User: The target is the Jg6674 protein from Papilionoidea, and the starting design is a 73-residue minibinder. How does it sit?

Target: MCFGINKRMKGATVFIFMAAVALASAQQYTDRFDGVNVDEVIMNPRLLDAYIKCALEIGKCTAEGRELKSHIQDALENNCAHCTKIQRGWVHKVIGHLINNKPEYWQRLVDKYDPKRTYTVKYEKDLKTIKA

Starting design: SPEAKDARELFEEHRVLMRGIAERSKRPELFVERMGKVMDALEAELNAMPEPTIDQVVILMSTAQFAFLILSQ

Predicted starting complex, target first:
């Protein structure tokens, strides 16, 4: 028995957990960011900080944060080979924002997921805002 | 404490995000009210914490995100 949900689930907590389980059983969901406006996250420093700390594994993840982490990881490890079109657009907006406005977070993500800079150089070339 | 203040501010910023998501949903007249009630319940849990951490607030945020997915079905 590998279930970690016994005995302590009471009341409102049980309701919220049962709702999450019902959603999980409807499982074909793979594009969980459809209702999220990435620009609103990017423009909110505390929210962005929480999501990036999740991706760096130095903070807890929300459900969507875990998925965002996996897509950032995919972008840096294999050029988003497993991203949908929507996920690729999202990831490019996040990466571009980090390159231009949060370079310390960008460097830490690169160090963790693309230390050889196999894909990093192209993202920097394509997404850094450079004046003529 | 500085962390507890920062945690409470993060919760409030996430509340604004969730309201925006509900406003852009297929049924905003329904989901703004529903998400408002969810966020109020989560705030009550937060207020019961004397020194909330960032990680505790992120858990509440995840709960809100799951609730929205269920309610939008």
């Amino acid at each position: 028995m590998c279930f970690g949900i016994n005995k302590r689930m009471k009341g409102a907590t049980v309701f919220i957990f049962m709702a999450a389980v019902a959603l999980a059983s409807a499982q074909q969901y793979t594009d969980r960011f459809d209702g999220v406006n990435v620009d609103e996250v990017i423009m909110n420093p505390r929210l962005l900080d929480a999501y990036i700390k999740c991706a760096l594994e130095i903070g807890k993840c929300t459900a969507e944060g875990r998925e965002l982490k996996s897509h950032i990881q995919d972008a840096l490890e294999n050029n988003c080979a497993h991203c949908t079109k929507i996920q690729r657009g999202w990831v490019h907006k996040v990466i571009g924002h980090l390159i231009n406005n949060k370079p310390e977070y960008w460097q830490r993500l690169v160090d963790k997921y693309d230390p050889k800079r196999t894909y990093t150089v192209k993202y920097e070339k394509d997404l850094k805002t450079i004046k003529a | 404490s500085p962390e507890a203040k920062d945690a409470r501010e993060l919760f409030e910023e996430h509340r604004v995000l969730m309201r925006g998501i509900a406003e852009r949903s297929k049924r905003p007249e329904l989901f703004v009210e529903r998400m408002g009630k969810v966020m109020d319940a989560l705030e009550a849990e937060l207020n019961a914490m004397p020194e909330p951490t960032i990680d505790q607030v992120v858990i509440l945020m995840s709960t809100a995100q799951f609730a929205f997915l269920i309610l939008s079905q």

Advisor: On binder helix 1, Asp6, Glu9 and Glu13 form salt bridges with target Arg46, while Leu10, His14 and Leu17 gather around target Leu47. Further along, Ile21 meets target Val36 and Arg24 pairs with target Glu40. Binder helix 3 follows the target from Lys60 to Glu64, with Ser62 and Gln65 supplying hydrogen bonds, and its Leu69 reaches target Arg32.

Structures and outcomes alike are computed: a prediction of the interface, rather than an experiment, decides each ranking.

User: What does M61L do to the binder?

Advisor: It ranks far lower than the start. Met61, on helix 3, rests against target Thr62, and with leucine the binder has no reliable placement. Both are hydrophobic, so methionine's longer, unbranched shape may be what fits.

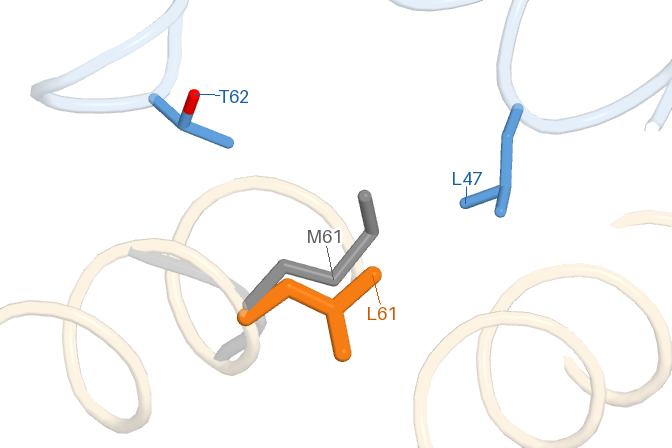
M61L overlaid on the earlier complex, with the old side chain gray, the new one orange, and target Leu47 and Thr62 blue. Dashes in these pictures mark polar contacts in a single prediction; the discussion ignores those that don't recur across predictions.

User: What about D6L+E9K+R24W?

Advisor: This mutant is predicted to destabilize the complex greatly. The edits replace helix 1 residues that form salt bridges, Asp6 and Glu9 with target Arg46 and Arg24 with target Glu40, and no dependable arrangement emerges. Lost charge pairing and a lysine near Arg46 are plausible causes, but no single edit can be blamed.

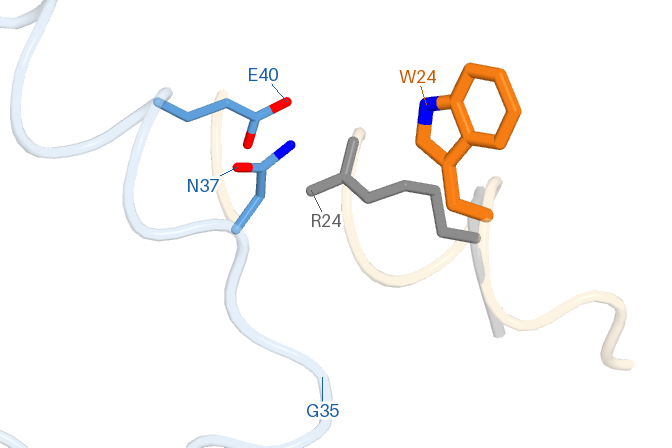
R24W overlaid on the earlier complex, near target Gly35, Asn37 and Glu40.

User: How does V58H fare?

Advisor: It ranks far lower, so the start remains the running best. Val58, on helix 3, nestles against the target loop at Lys60 and Cys61. With histidine the docking is uncertain, perhaps because its ring needs more room than valine does.

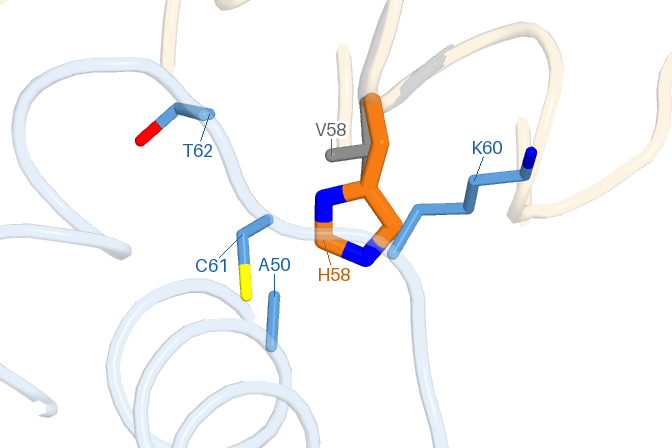
V58H overlaid on the earlier complex, near target Ala50, Lys60, Cys61 and Thr62.

User: And I21Q?

Advisor: It ranks higher and becomes the running best. Ile21, on helix 1, leans on target Val36, whereas glutamine only grazes target Gly35, Val36 and Glu64. A polar amide may suit this mix of loop backbone and nearby charge, though such light contacts do not clearly explain the gain.

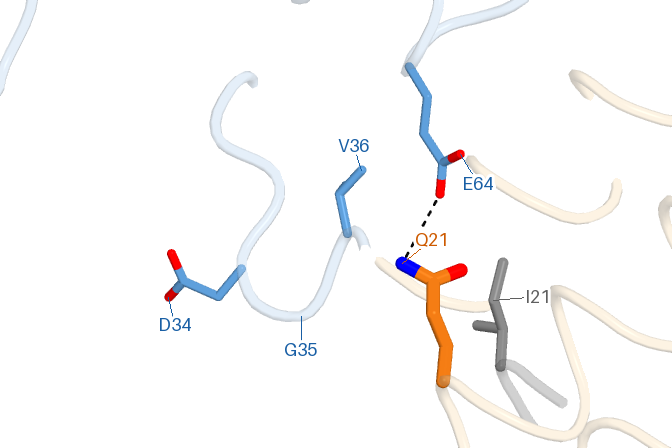
I21Q beside target Asp34, Gly35, Val36 and Glu64.

User: What happens with D6E?

Advisor: The mutant ranks far below the I21Q design. Binder Asp6 forms a salt bridge with target Arg46, and with glutamate the complex cannot be modelled with confidence. The charge is unchanged, so the extra length may be at fault, but the contacts leave the size of the drop unexplained.

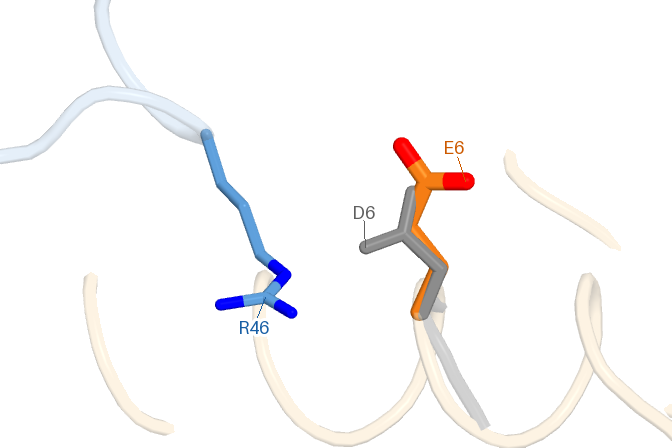
D6E overlaid on the earlier complex, near target Arg46.

User: What does E13F do?

Advisor: It is predicted to destabilize the complex severely. Glu13, on helix 1, lies against target Arg46 and Leu47 and pairs with the arginine's charge. Phenylalanine leaves the binder without a clear position, plausibly because a bulky, neutral ring cannot replace that salt bridge.

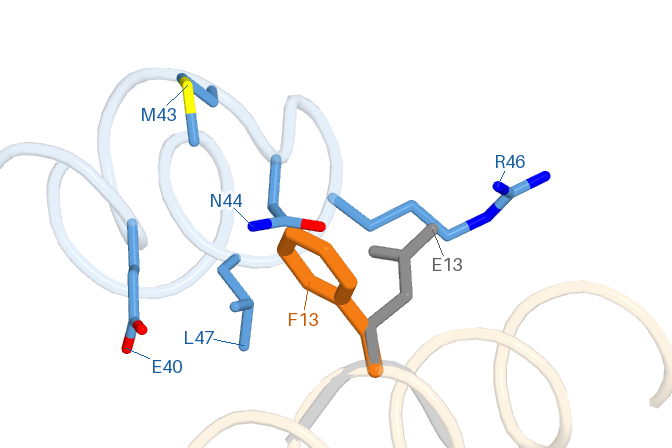
E13F overlaid on the earlier complex, near target Asn44, Arg46 and Leu47.

User: How about L69F?

Advisor: It ranks lower and is not kept. Leu69, near the end of helix 3, just brushes target Arg32 and Phe33. Phenylalanine settles against Arg32, but binder Val58 loses its contact with target Cys61. The ring may gain local contact at the expense of the fit further along the helix.

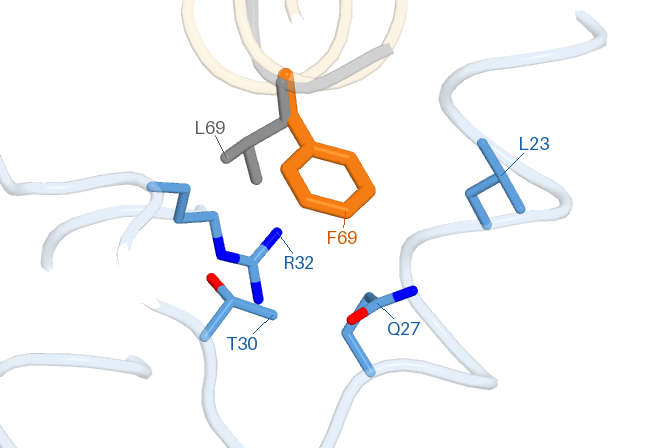
L69F near target Leu23, Gln27, Thr30 and Arg32, with the old binder overlaid on the new complex.

User: And L10I?

Advisor: This one ranks far lower. Leu10, on helix 1, sits against target Arg46 and Leu47, and the isoleucine mutant has no trustworthy docking. Isoleucine is the same size but branches closer to the backbone, which may spoil the fit and is generally less favorable in a helix.

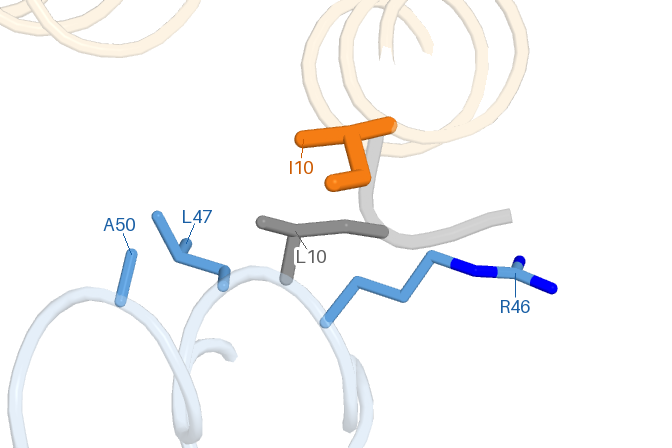
L10I beside target Arg46, Leu47 and Ala50.

User: What comes of Q65W?

Advisor: A large destabilization is predicted. Gln65, on helix 3, hydrogen-bonds to target Tyr51, Thr62 and Glu64, and to the backbone of Ala63 and Glu64. With tryptophan the binder's placement is unresolved. Glutamine's amide both donates and accepts hydrogen bonds, a network that a large indole probably cannot reproduce.

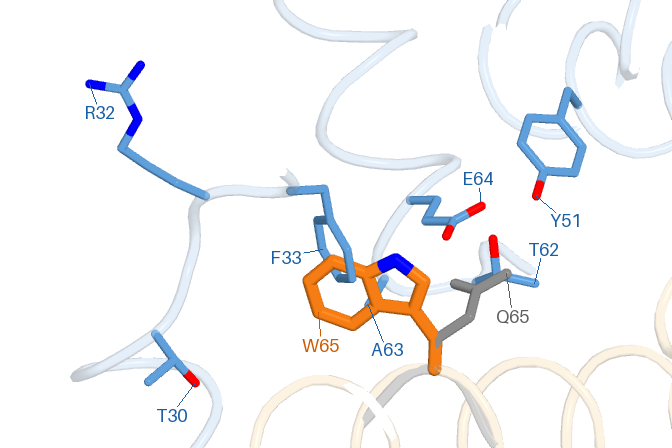
Q65W overlaid on the earlier complex, near target Tyr51, Thr62, Ala63 and Glu64.

User: How does F66Q compare?

Advisor: It is predicted to stabilize the complex, and joins I21Q in the running best. Old and new side chains on helix 3 both touch target Ala63, but the binder shifts. Since the partner is the same, removing the bulky ring may simply let the helix settle better.

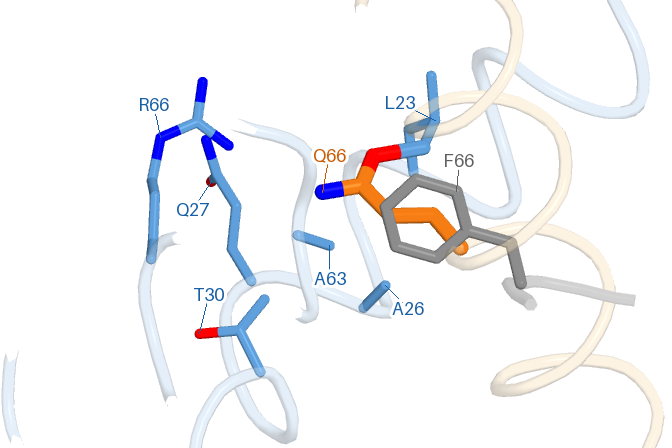
F66Q beside target Leu23, Ala26, Gln27, Thr30, Ala63 and Arg66.

User: And Q66I at the same position?

Advisor: It ranks about the same, so Gln66 stays. Isoleucine meets target Ala63 just as glutamine does. That suggests the advantage over phenylalanine has more to do with size or shape than with polarity.

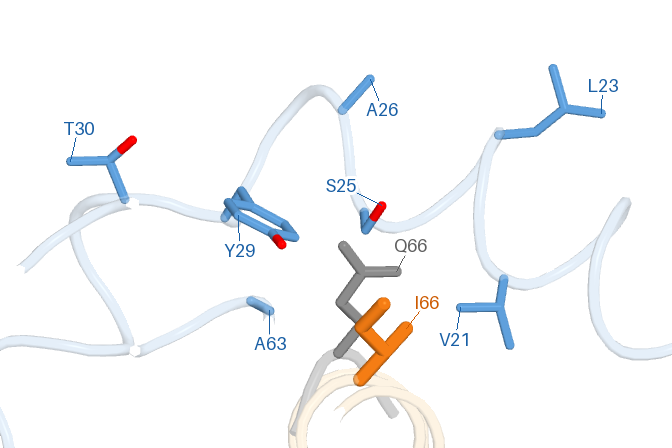
Q66I beside target Leu23, Ala26, Tyr29, Thr30 and Ala63.

User: What does V58F do?

Advisor: It ranks far lower. Binder Val58 now touches target Lys60, Cys61 and Thr62, and phenylalanine keeps only Lys60 and Cys61. The binder moves, bringing Leu17 onto target Val41 and Ile70 onto target Ala20. However, Glu9 no longer lies against target Arg46, and Asp55 loses its hydrogen bond to the target's Lys60 backbone. The ring seems to lever the binder out of its seat.

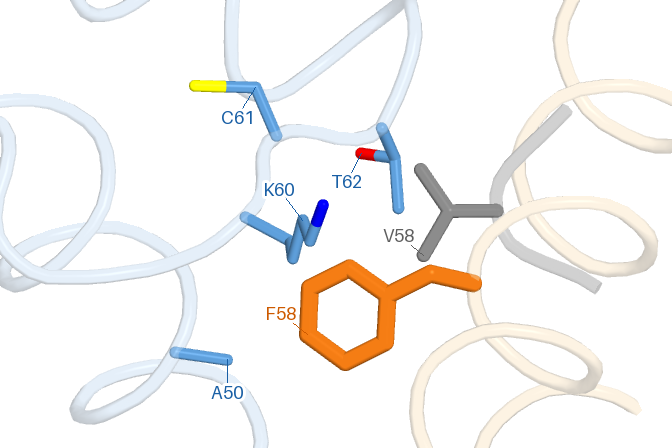
V58F beside target Ala50, Lys60, Cys61 and Thr62.

User: What about A48S?

Advisor: The ranking is essentially unchanged, and the edit is not carried forward. The binder shifts, but neither alanine nor serine at this helix 2 position makes steady contact with the target, which probably explains the indifference.

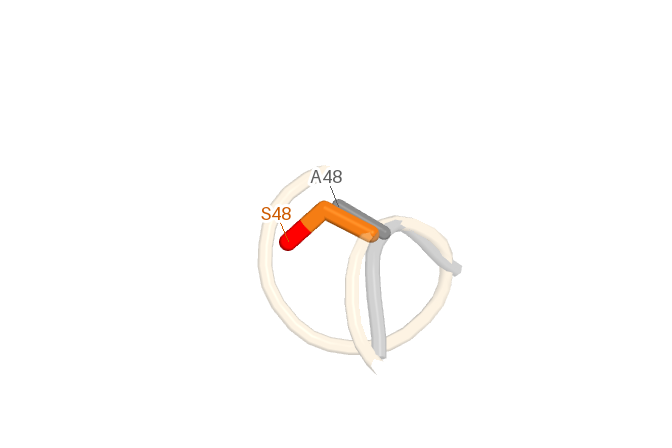
A48S with the old binder overlaid on the new complex and no target residue close enough to draw.

User: How does E9L fare?

Advisor: It ranks higher, making I21Q+F66Q+E9L the running best. Leucine gives up Glu9's salt bridge but still lies along target Arg46. The binder repositions, and its Leu69 gains contact with target Arg32. Arginine has a hydrocarbon stem below its charged tip, and leucine may suit that stem while other helix 1 acids balance the charge.

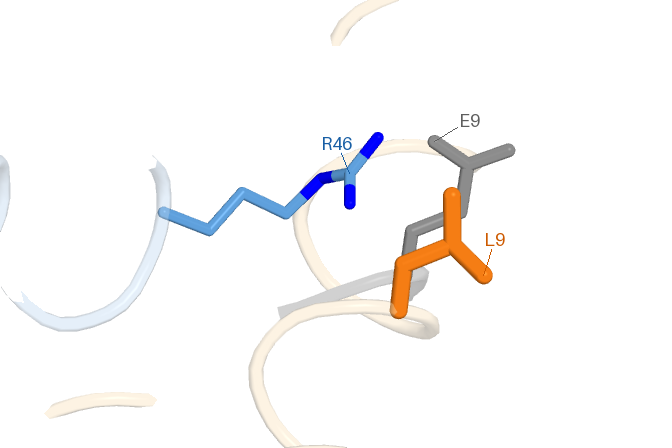
E9L beside target Arg46.

User: And D55Q?

Advisor: It is predicted to destabilize the complex greatly. Asp55, on helix 3, rests against target Lys60 and hydrogen-bonds to its backbone, while glutamine retains only the hydrogen bond. As the binder shifts, Glu13 stops resting on target Arg46 and Val58 leaves target Thr62. A short, negative side chain may seat better beside this lysine.

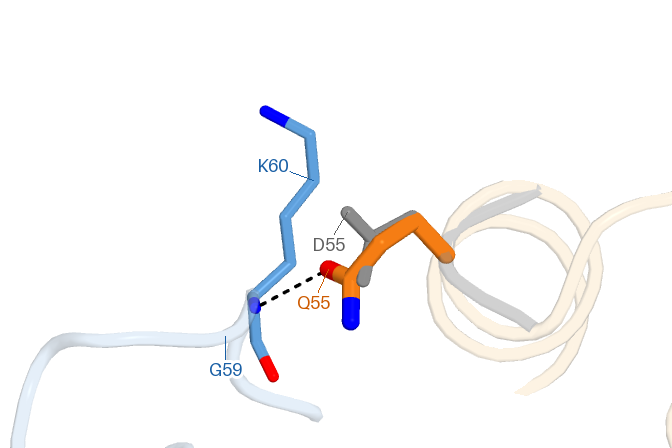
D55Q near target Gly59 and Lys60, with the old binder overlaid on the new complex.

User: What happens with H14M?

Advisor: The mutant ranks far lower. His14, on helix 1, contacts target Leu47, and with methionine no convincing complex is predicted. Methionine would ordinarily suit a leucine neighbor, so the contact alone does not explain this, though histidine's flat shape may matter.

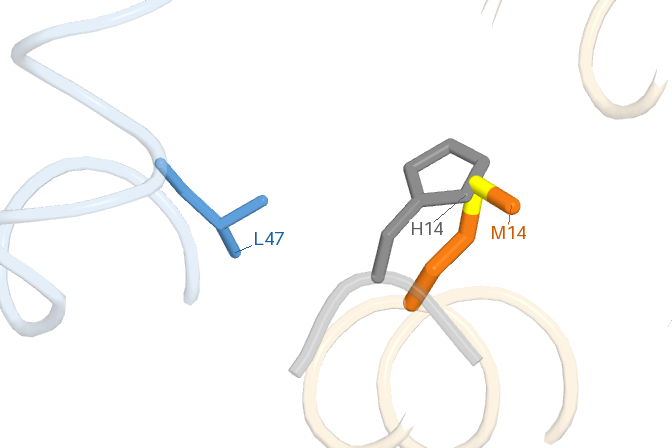
H14M overlaid on the earlier complex, near target Leu47.

User: How about V58W?

Advisor: It ranks far below the running best. Binder Val58 fits against target Lys60, Cys61 and Thr62, whereas tryptophan leaves the docking in doubt. Together with histidine and phenylalanine, it points to a space too tight for rings, whether polar or hydrophobic.

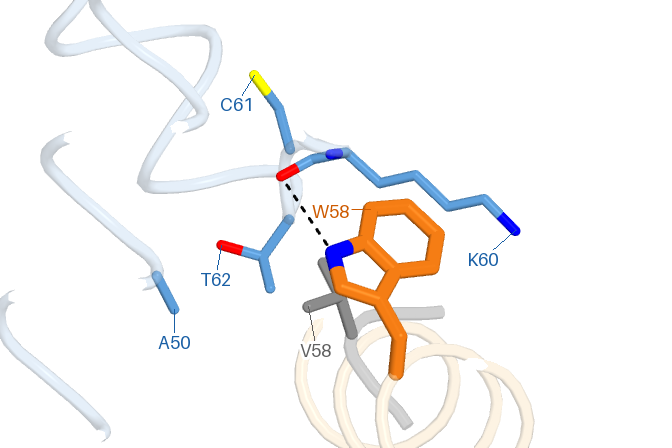
V58W beside target Ala50, Lys60, Cys61 and Thr62.

User: What does E13D+I59E+Q66I do?

Advisor: It is predicted to stabilize the complex and becomes the running best. Binder Asp13 keeps the hydrogen bond to target Asn44, the contact with Leu47 and the salt bridge with Arg46, though it no longer lies along that arginine. On helix 3, Ile59 has no steady partner, but Glu59 rests against target Lys60 and forms a salt bridge with it. Ile66 still touches target Ala63, and binder Asp6 loses its salt bridge to Arg46.

The new charge pair is an appealing explanation, and Q66I alone makes little difference in an earlier design, but these edits come together, so none can take the credit.

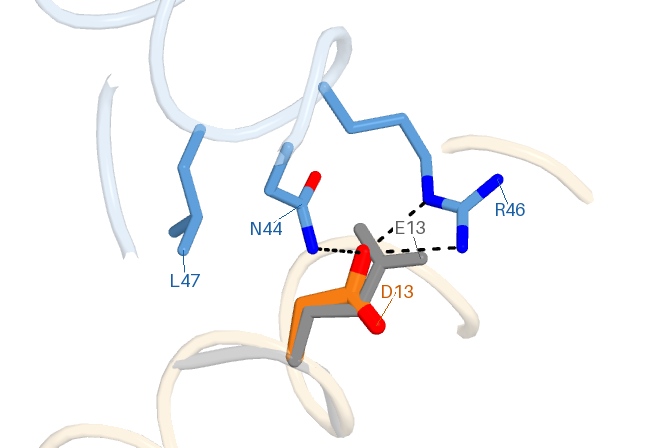
E13D beside target Asn44, Arg46 and Leu47.

User: Which design is best overall?

Advisor: The one carrying E9L+E13D+I21Q+I59E+F66I relative to the start. It ranks far higher than the starting design, and its interface is predicted with confidence.

Its sequence: SPEAKDARLLFEDHRVLMRGQAERSKRPELFVERMGKVMDALEAELNAMPEPTIDQVVELMSTAQIAFLILSQ

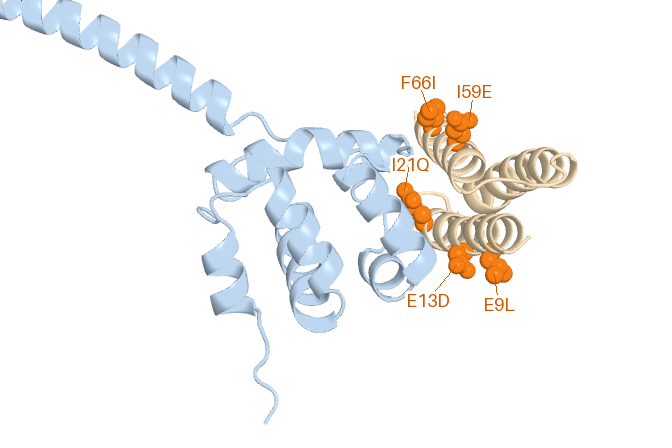
The whole final complex, with the target pale blue, the binder pale orange and side chains that differ from the start as orange spheres.

User: What does this target want from a binder?

Advisor: The predictions favor one helix covering target Asn44, Arg46 and Leu47, and another following the target from Lys60 to Glu64.

On binder helix 1, that means leucine at 9 and 10, histidine at 14 and an acid at 13 to pair with target Arg46. At 21, beside target Gly35, glutamine is preferred to isoleucine. Aspartate is preferred to glutamate at 6, although its salt bridge is absent from the best design.

On helix 3, they favor aspartate at 55, compact valine at 58 and flexible methionine at 61, with Ser62 and Gln65 hydrogen-bonding to the target backbone. Glutamate at 59 complements target Lys60, though it is untested alone. Position 66 accepts glutamine or isoleucine, and leucine suits 69.

They disfavor rings at binder positions 13, 58 and 65 and, less sharply, phenylalanine at 66 and 69. Even conservative edits such as L10I and M61L rank far lower, so this surface appears to need the matching side-chain shape as well as the matching chemistry.